Scientist: What are we working with?

Colleague: A lipocalin-like domain-containing protein from Reichenbachiella, and a nanobody against it.

Target sequence: MKKIYLTSLIIIAGLAFYACNSSNENTSKVSESLVGDWKVQWITYPDQSAPSNDSINYTMNGEMNILGNGKITINAFGYKNCIFGTDTLIHTLNWEVPSDTILNLTNDGDKYGIPYTIIELAENKVKLQLVEDVYLFLTK

Starting nanobody: EVQLVESGGGQVETGGSLRLSCQASGSISSFKFMAWFRQRPGKEREFVATIFMQSDYTTYGSSVKGRFTISRDNAKSTVYLQMNSLKPEDTAVYYCYAQKFVDFSWGQGTQVTVSS

The predicted pose of the binder on its target:
């Protein structure tokens, strides 16, 4: 009885280890590089042909605390003419790396998340893109 | 939490047109932007079109520029995607997306099928 349980546990643990290493090695490296406390700048670039609106701030600042347990806390700083109209927004989401070029953020209960494309990934700098002209710059 | 509901999908012949609608459960004028994404068979979800709510500035993916138009009606809390000159490669599930800053919502998706 105890012998059978120990053998089964070792086999199950070994298979899980190989599956994780063989199928997710690059995404594990990406995930480890993302964990940390980041200063974040959200930057939106309008088309050059579009009229500018000086009363709307297209750049926002904040922080992202990316945790190894799959949670991310986002603090966004509001200021005059911010479209959110608050001083600080605090939001907790889930994060995952479904491929080595995607950081996906989800709300609890959502079927899908926000799929940021990872454009640059370095020790102290990450550049993300959501759609044309919407970028996030993360720095330590 | 804002709910998004897409409609207007269906089957259409090559060269035809469809208009997708995305109705929000609250005011869309407070969002930073709303967008359409699509997932074609066997592909990752990809960007289609964006409208920035404070400026009415719009952007498009290169494969749809000139054929698709994103627009909105604040009174109806609705964003539209007018799709013209449809091609078989436009066959996908189309998803509405809304960004209020760090808060976001997805719709459930609507199927568009373009037949030869």
């Amino acid at each position: 009885m105890k012998k059978i349980y120990l053998t089964s546990l070792i086999i199950i643990a070994g298979l899980a280890f190989y599956a994780c290493n063989s199928s997710n090695e690059n995404t594990s490296k990406v995930s480890e590089s993302l964990v940390g406390d980041w200063k974040v700048q959200w930057i939106t670039y309008p088309d050059q042909s579009a009229p500018s609106n000086d009363s709307i701030n297209y750049t926002m600042n904040g922080e992202m605390n990316i945790l190894g347990n799959g949670k991310i806390t986002i603090n966004a700083f509001g200021y005059k003419n911010c479209i959110f109209g608050t001083d600080t927004l605090i939001h907790t989401l889930n994060w995952e790396v479904p491929s080595d070029t995607i950081l996906n953020l989800t709300n609890d209960g959502d079927k899908y998340g926000i799929p940021y494309t990872i454009i640059e990934l370095a020790e102290n700098k990450v550049k993300l893109q959501l759609v044309e002209d919407v970028y996030l710059f993360l720095t330590k | 939490e804002v709910q998004l509901v897409e409609s207007g999908g269906g089957q259409v012949e090559t060269g035809g047109s469809l208009r997708l609608s995305c109705q929000a459960s609250g005011s869309i004028s407070s969002f930073k932007f709303m967008a359409w994404f699509r997932q074609r068979p066997g592909k990752e979800r990809e960007f289609v079109a964006t409208i920035f709510m404070q400026s009415d500035y719009t952007t498009y993916g290169s494969s749809v520029k000139g054929r698709f138009t994103i627009s909105r009606d604040n009174a109806k809390s609705t964003v539209y995607l007018q799709m013209n000159s449809l091609k078989p490669e436009d066959t996908a599930v189309y998803y509405c997306y809304a960004q209020k800053f760090v808060d976001f919502s997805w719709g459930q998706g609507t199927q568009v099928t373009v037949s030869s």

Scientist: Where does the nanobody sit, and how are variants judged?

Colleague: It covers target strands rich in Leu, Ile and Val, plus loops around Tyr45–Asp47, Ile83–Asp87, Asn107–Gly113 and Glu132–Asp133. Numbering simply counts along each chain. A structure prediction model supplies the poses, and each effect comes from comparing its interface scores; nothing here is measured.

Scientist: Start with binder Phe52 in CDR2, which packs on target Thr44 and Val134. What does Phe52→Leu do?

Colleague: The modelled interface deteriorates, so the starting design stays the running best. Leu52 has no reliably placed contacts. A smaller, non-aromatic side chain probably fills this spot less well.

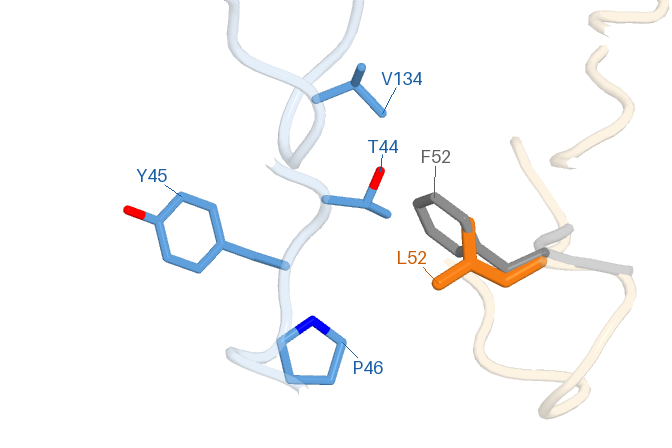
Binder Phe52→Leu, old side chain gray and new one orange, with target Thr44, Tyr45, Pro46 and Val134 in blue. Each close-up shows one of several predicted models, with close polar atoms joined by dashes; the text counts only contacts that most of the models share.

Scientist: And Thr59→Ile, also in CDR2, where Thr59 lies against target Glu132?

Colleague: It scores below the starting design and is dropped. The model doesn't settle on a pose for Ile59. Perhaps a greasy side chain gains little beside an acidic one.

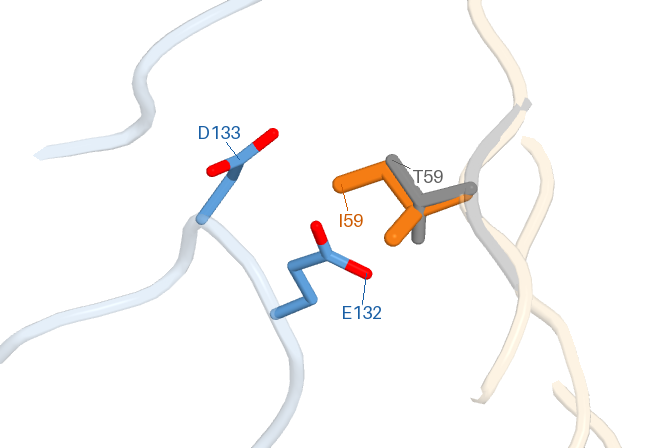
Binder Thr59→Ile, laid onto the earlier design's pose, with target Glu132 and Asp133.

Scientist: Next, Tyr97→Arg in CDR3. Tyr97 packs on target Ile114 and Leu130.

Colleague: A poorer predicted binder; the starting design remains. Arg97 can't be placed with confidence, and a charged side chain is likely a bad match for two greasy neighbors.

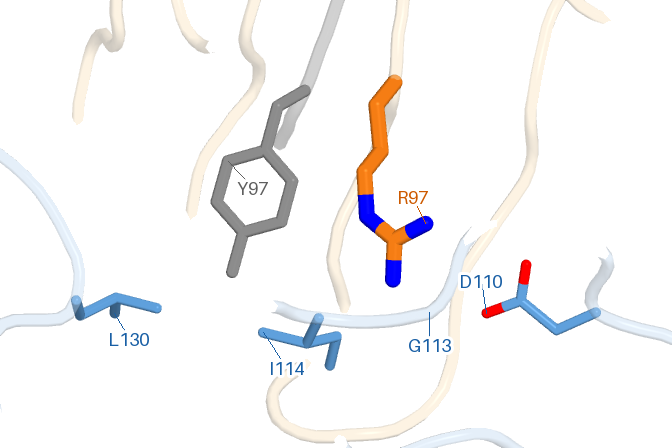
Binder Tyr97→Arg with target Asp110, Gly113, Ile114 and Leu130.

Scientist: What about Tyr57→Phe in CDR2? It removes only a hydroxyl.

Colleague: That substitution is expected to hurt, and it isn't kept. Tyr57 packs on target Pro46, Asp47 and Ala50, and hydrogen-bonds to the backbone of Asp47 and to Asp133. Phe57 has no dependable pose, but it cannot make those side-chain hydrogen bonds, which may be the cost.

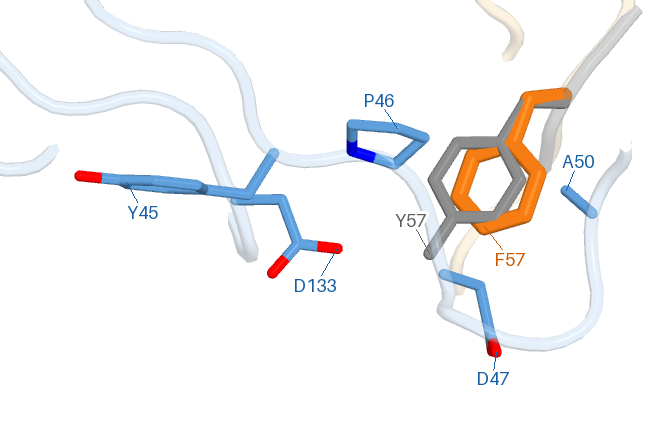
Binder Tyr57→Phe, laid onto the earlier design's pose, with target Tyr45, Pro46, Asp47, Ala50 and Asp133.

Scientist: Now three CDR3 changes together: Gln99→His + Phe101→Pro + Val102→Thr.

Colleague: The modelled interface improves greatly, and this variant becomes the running best. Phe101 gives up packing on target Met60, Ala76, Phe84 and Leu89; Pro101 instead makes a backbone-to-backbone hydrogen bond with Ile90. His99 lightly touches several residues, including Trp42 and His91, while Thr102 only grazes Ile90 and His91. The pose shifts, and binder Lys32 now hydrogen-bonds to the backbones of Phe84 and Asp87. The new pose may matter more than any single side chain, and the three effects can't be separated.

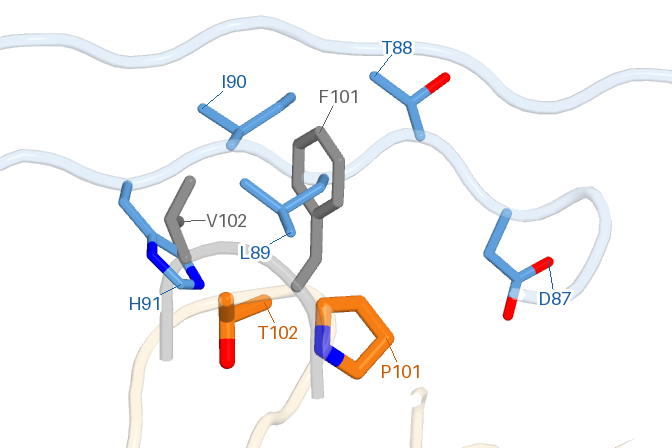
Binder Phe101→Pro and Val102→Thr, the old binder laid onto the new pose, with target Asp87, Thr88, Leu89, Ile90 and His91.

Scientist: On that design, Ile28→Leu in CDR1 + Gln54→Ala + Tyr57→Arg in CDR2?

Colleague: It scores far below the running best, which stands. Residue 28 has no steady target contact either way. Gln54 packs on target Gly85; Ala54 doesn't. Arg57 forms a salt bridge with Asp133 but loses Tyr57's packing on Ile83 and its hydrogen bond to the Asp47 backbone. The new charge pairing apparently doesn't cover the combined losses.

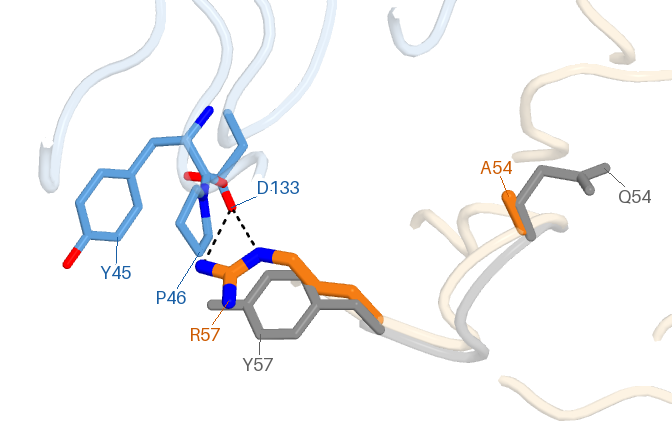
Binder Tyr57→Arg and Gln54→Ala, the old binder laid onto the new pose, with target Tyr45, Pro46 and Asp133.

Scientist: Gln54→Leu + Tyr57→Leu + Asp103→Arg, the last in CDR3?

Colleague: A much poorer predicted binder, so nothing carries forward. Arg103 gains a salt bridge with target Asp110, but Leu57 can't hydrogen-bond to the Asp47 backbone, and binder Phe33 and Phe52 lose packing on Val131 and Val134. Those losses may outweigh the salt bridge.

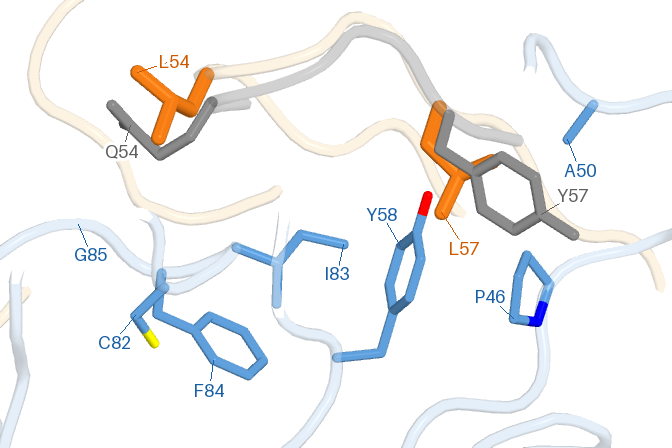
Binder Tyr57→Leu and Gln54→Leu with target Pro46, Ala50, Tyr58, Cys82, Ile83, Phe84 and Gly85.

Scientist: Lys32→Phe + Tyr57→Leu + Phe104→Asn? Phe104, in CDR3, packs on target Leu93, Leu105, Thr106, Asn107, Gly113 and Ile114.

Colleague: The modelled interface deteriorates badly, and the running best holds. None of the three new side chains has a trustworthy position. Small, polar Asn104 probably can't replace so much aromatic packing, though the blame can't be divided.

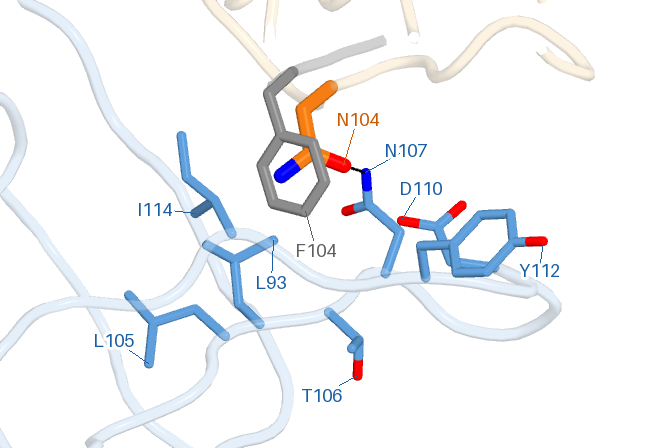
Binder Phe104→Asn with target Leu93, Leu105, Thr106, Asn107, Asp110, Tyr112 and Ile114.

Scientist: A single one, Ser55→Asp in CDR2, where Ser55 just brushes target Ile83?

Colleague: This is expected to hurt a great deal, and it is set aside. Asp55 does gain packing and a hydrogen bond with target Tyr45. Meanwhile Lys32 loses its hydrogen bond to the Asp87 backbone and its packing on Leu89, and Gln54 leaves Gly85. Those losses may explain the drop: one new polar contact isn't enough.

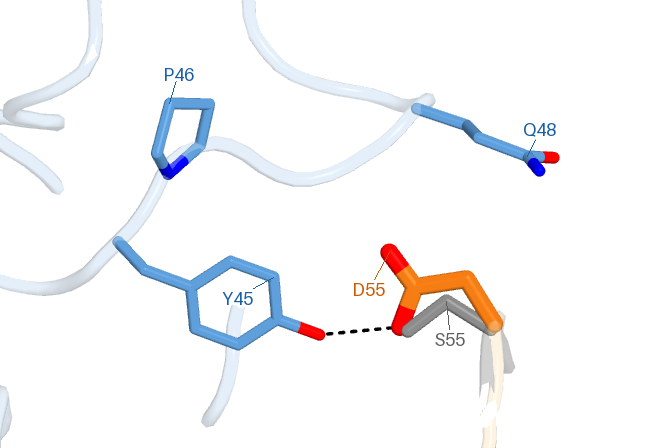
Binder Ser55→Asp, the old binder laid onto the new pose, with target Tyr45, Pro46 and Gln48.

Scientist: Lys32→Leu + Tyr57→Leu + Pro101→Asn?

Colleague: Far below the running best, which is unchanged. Lys32's and Tyr57's hydrogen bonds to target backbone are beyond a Leu side chain, a plausible part of the loss. The model gives no firm placement for any of the three, so Asn101's share is unknown.

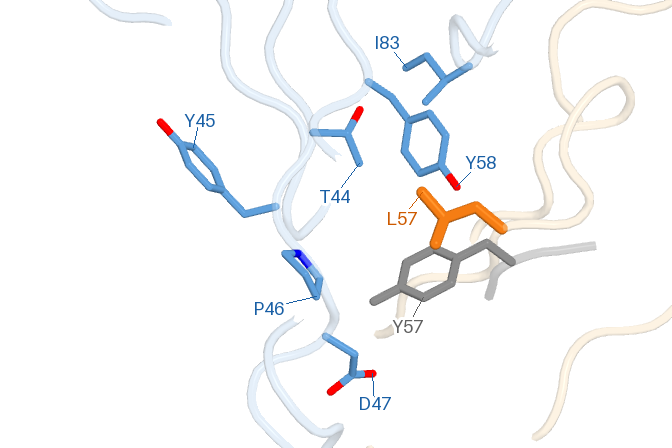
Binder Tyr57→Leu with target Thr44, Tyr45, Pro46, Asp47, Tyr58 and Ile83.

Scientist: His99→Asn alone?

Colleague: The modelled interface gets much worse, so His99 stays. His99 lightly touches target Trp42, Leu89, His91, Tyr116 and Leu130; Asn99 reaches only Leu89 and His91. Losing the aromatic ring likely matters, though such light contacts hardly account for so large a drop.

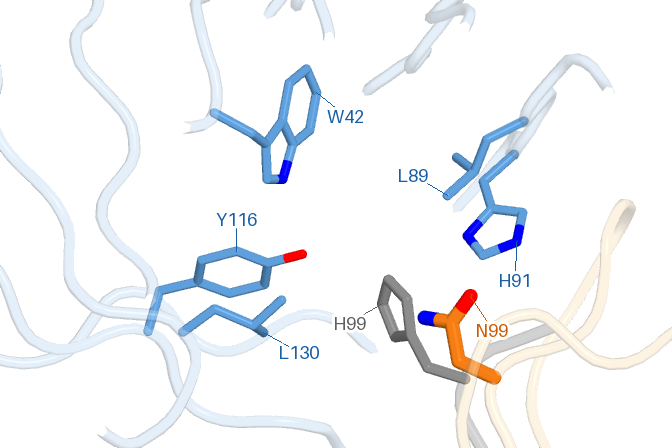
Binder His99→Asn with target Trp42, Leu89, His91, Tyr116 and Leu130.

Scientist: Tyr57→Leu + Tyr97→Leu + Asp103→Ile?

Colleague: Again a far poorer predicted binder, and it is discarded. Leu97 keeps the packing on target Ile114, but Leu57 loses Pro46 and the hydrogen bond to the Asp47 backbone. Phe33 also loses Leu130 and Val131. The lost polar contact at 57 is one likely contributor among several.

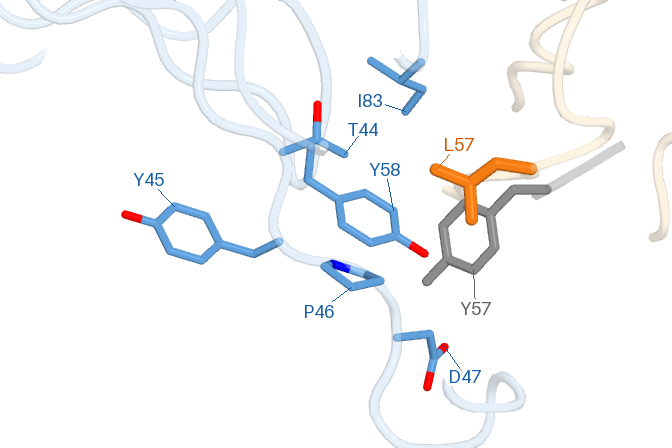
Binder Tyr57→Leu with target Thr44, Tyr45, Pro46, Asp47, Tyr58 and Ile83.

Scientist: Phe52→Met + Tyr97→Phe + Asp103→Ser? In this pose Phe52 packs on target Thr44, Ile83, Phe84 and Val134.

Colleague: It scores far lower, and the running best survives. No replacement is confidently posed, so the contacts can't say which one hurts; losing the aromatic ring at 52 is a reasonable suspect.

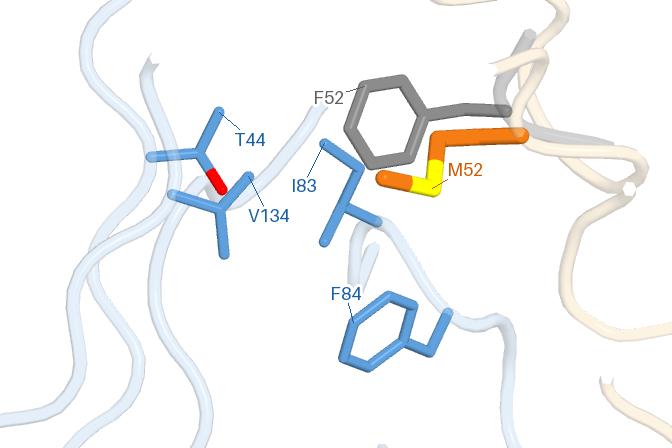
Binder Phe52→Met with target Thr44, Ile83, Phe84 and Val134.

Scientist: Lys32→Phe + Asp103→Thr + Phe104→Tyr?

Colleague: The modelled interface improves, and this becomes the running best. Phe32 keeps packing on target Phe84 but gives up Lys32's hydrogen bonds. Thr103 makes only light contacts. Tyr104 still packs on Thr106, Asn107, Gly113 and Ile114, and its side chain adds hydrogen bonds to the Asn107 backbone and to Asp110. That added polar reach is a likely help, but the pose shifts too, and the three changes aren't tested apart.

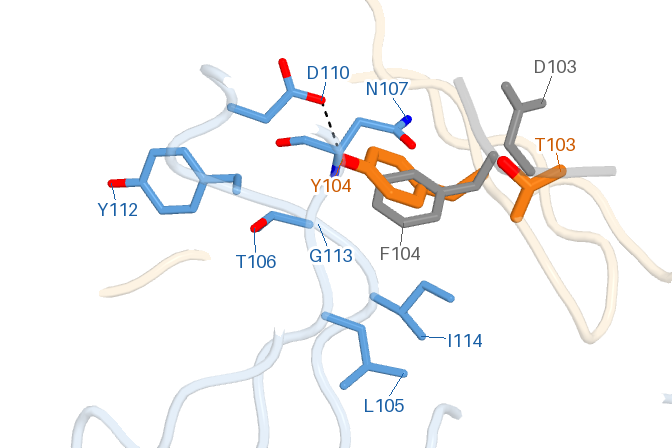
Binder Phe104→Tyr and Asp103→Thr with target Leu105, Thr106, Asn107, Asp110, Tyr112, Gly113 and Ile114.

Scientist: From there, Phe32→Val + Phe52→Thr + Tyr104→Phe?

Colleague: Much worse than the running best, so it goes no further. Val32 still packs on target Phe84, but Thr52 has no steady contact, and Phe104 loses the side-chain hydrogen bonds to Asp110 and the Asn107 backbone. Lost aromatic bulk at 52 and lost polarity at 104 could both contribute.

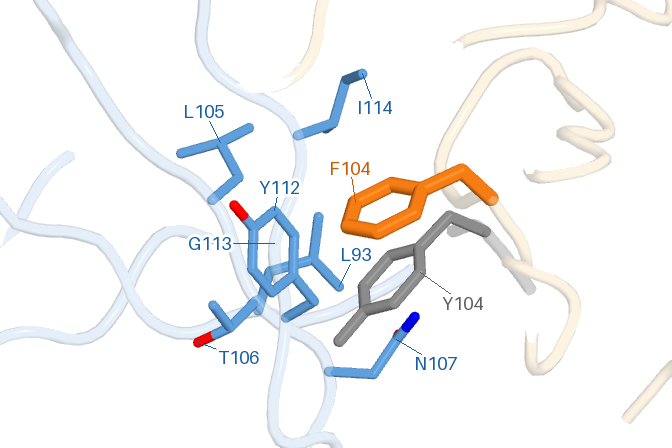
Binder Tyr104→Phe with target Leu93, Leu105, Thr106, Asn107, Tyr112, Gly113 and Ile114.

Scientist: Thr50→Ser + Thr59→Leu, both in CDR2, + Lys100→Leu in CDR3?

Colleague: This one is expected to hurt, and the running best stays. Ser50 loses Thr50's packing on target Val131, Leu59 keeps Asp133 but not Glu132, and Leu100 loses a light touch on Phe84. Framework Phe37 and Phe47 also lose contacts. Reduced packing overall is the likeliest reading.

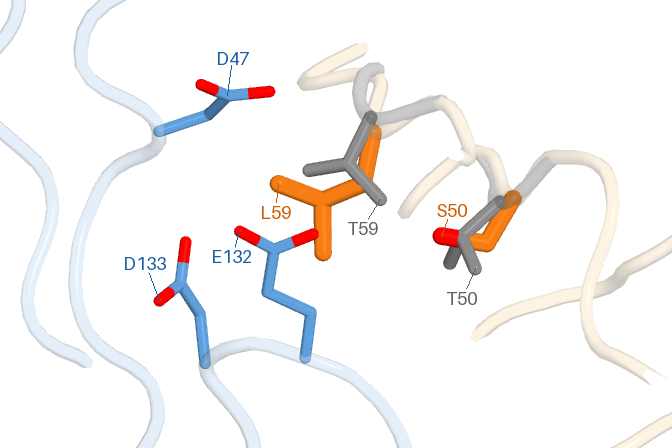
Binder Thr59→Leu and Thr50→Ser, the old binder laid onto the new pose, with target Asp47, Glu132 and Asp133.

Scientist: Phe32→Ile + Phe33→Leu, both in CDR1, + Thr102→Glu?

Colleague: A poorer predicted binder, not kept. Ile32 holds on to target Phe84, but Leu33 barely meets Leu130 and loses Val131. Thr102 packs on Ile74, Leu89 and Ile90, whereas Glu102 only skims His91. A charged side chain probably suits that greasy patch poorly.

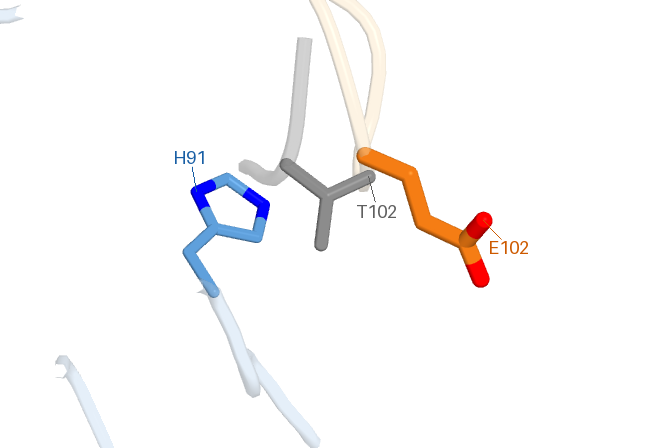
Binder Thr102→Glu, the old binder laid onto the new pose, with target His91.

Scientist: Thr59→Ile again, now on this running best?

Colleague: Here it scores above the running best and replaces it, the reverse of its result on the starting design. Ile59 packs on target Glu132 and Asp133, just as Thr59 does, so its own contacts don't explain the gain. The pose shifts: Phe32 adds Met60, Asp87 and Leu89, while Phe52 leaves Thr44 and Val134. The wider aromatic packing at 32 may be what helps.

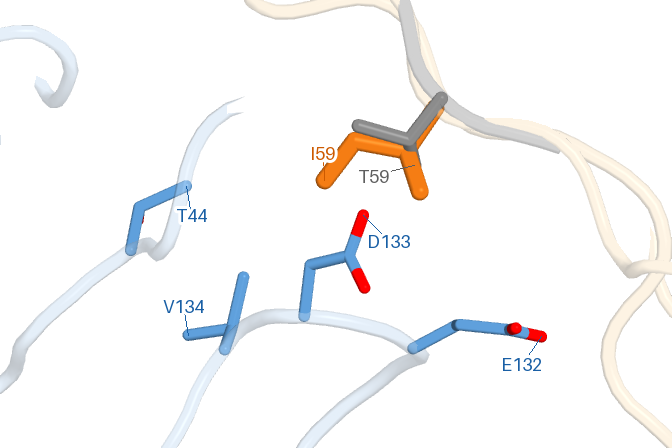
Binder Thr59→Ile, the old binder laid onto the new pose, with target Thr44, Glu132, Asp133 and Val134.

Scientist: So which design is best overall?

Colleague: That last one, predicted to be far better than the start. It carries Phe32, Ile59, His99, Pro101, Thr102, Thr103 and Tyr104.

Final nanobody: EVQLVESGGGQVETGGSLRLSCQASGSISSFFFMAWFRQRPGKEREFVATIFMQSDYTIYGSSVKGRFTISRDNAKSTVYLQMNSLKPEDTAVYYCYAHKPTTYSWGQGTQVTVSS

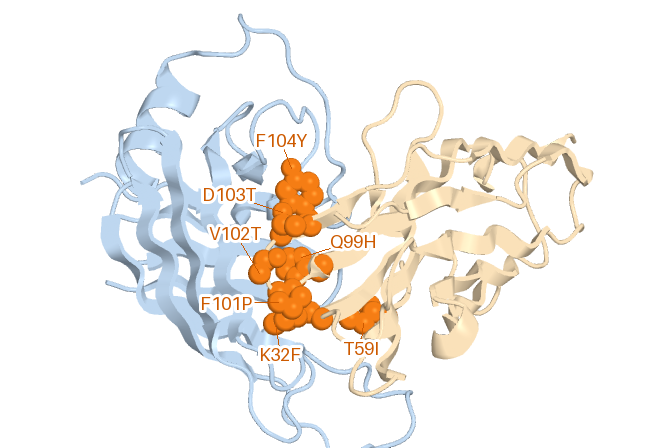
The whole final complex, target pale blue and binder pale orange, with the side chains that differ from the start as orange spheres.

Scientist: What does this target want from a binder?

Colleague: The predictions favor aromatic side chains at several binder positions. Phe52 should stay: Leu alone scores worse, and variants containing Met or Thr also lose. Phe32 and Phe33 cover greasy target residues, though Phe32 appears in both a losing and a winning combination. Tyr57 should keep its ring and hydroxyl; Phe alone hurts, and combinations with Arg or Leu fare badly. Tyr97 shouldn't become Arg, while Leu and Phe there are tested only in losing combinations.

In CDR3, His99 is clearly preferred to Asn. Pro101, Thr102 and Thr103 belong to winning combinations, so their separate worth is unknown. Tyr104 suits a spot wanting both packing and hydrogen bonds, near target Asn107 and Asp110. Ile59 helps only in the later pose, so retest a rejected substitution when its surroundings change.

Avoid Asp at 55, and don't count on a new salt bridge or hydrogen bond to repay lost packing elsewhere. Whether any of these designs really binds remains unknown.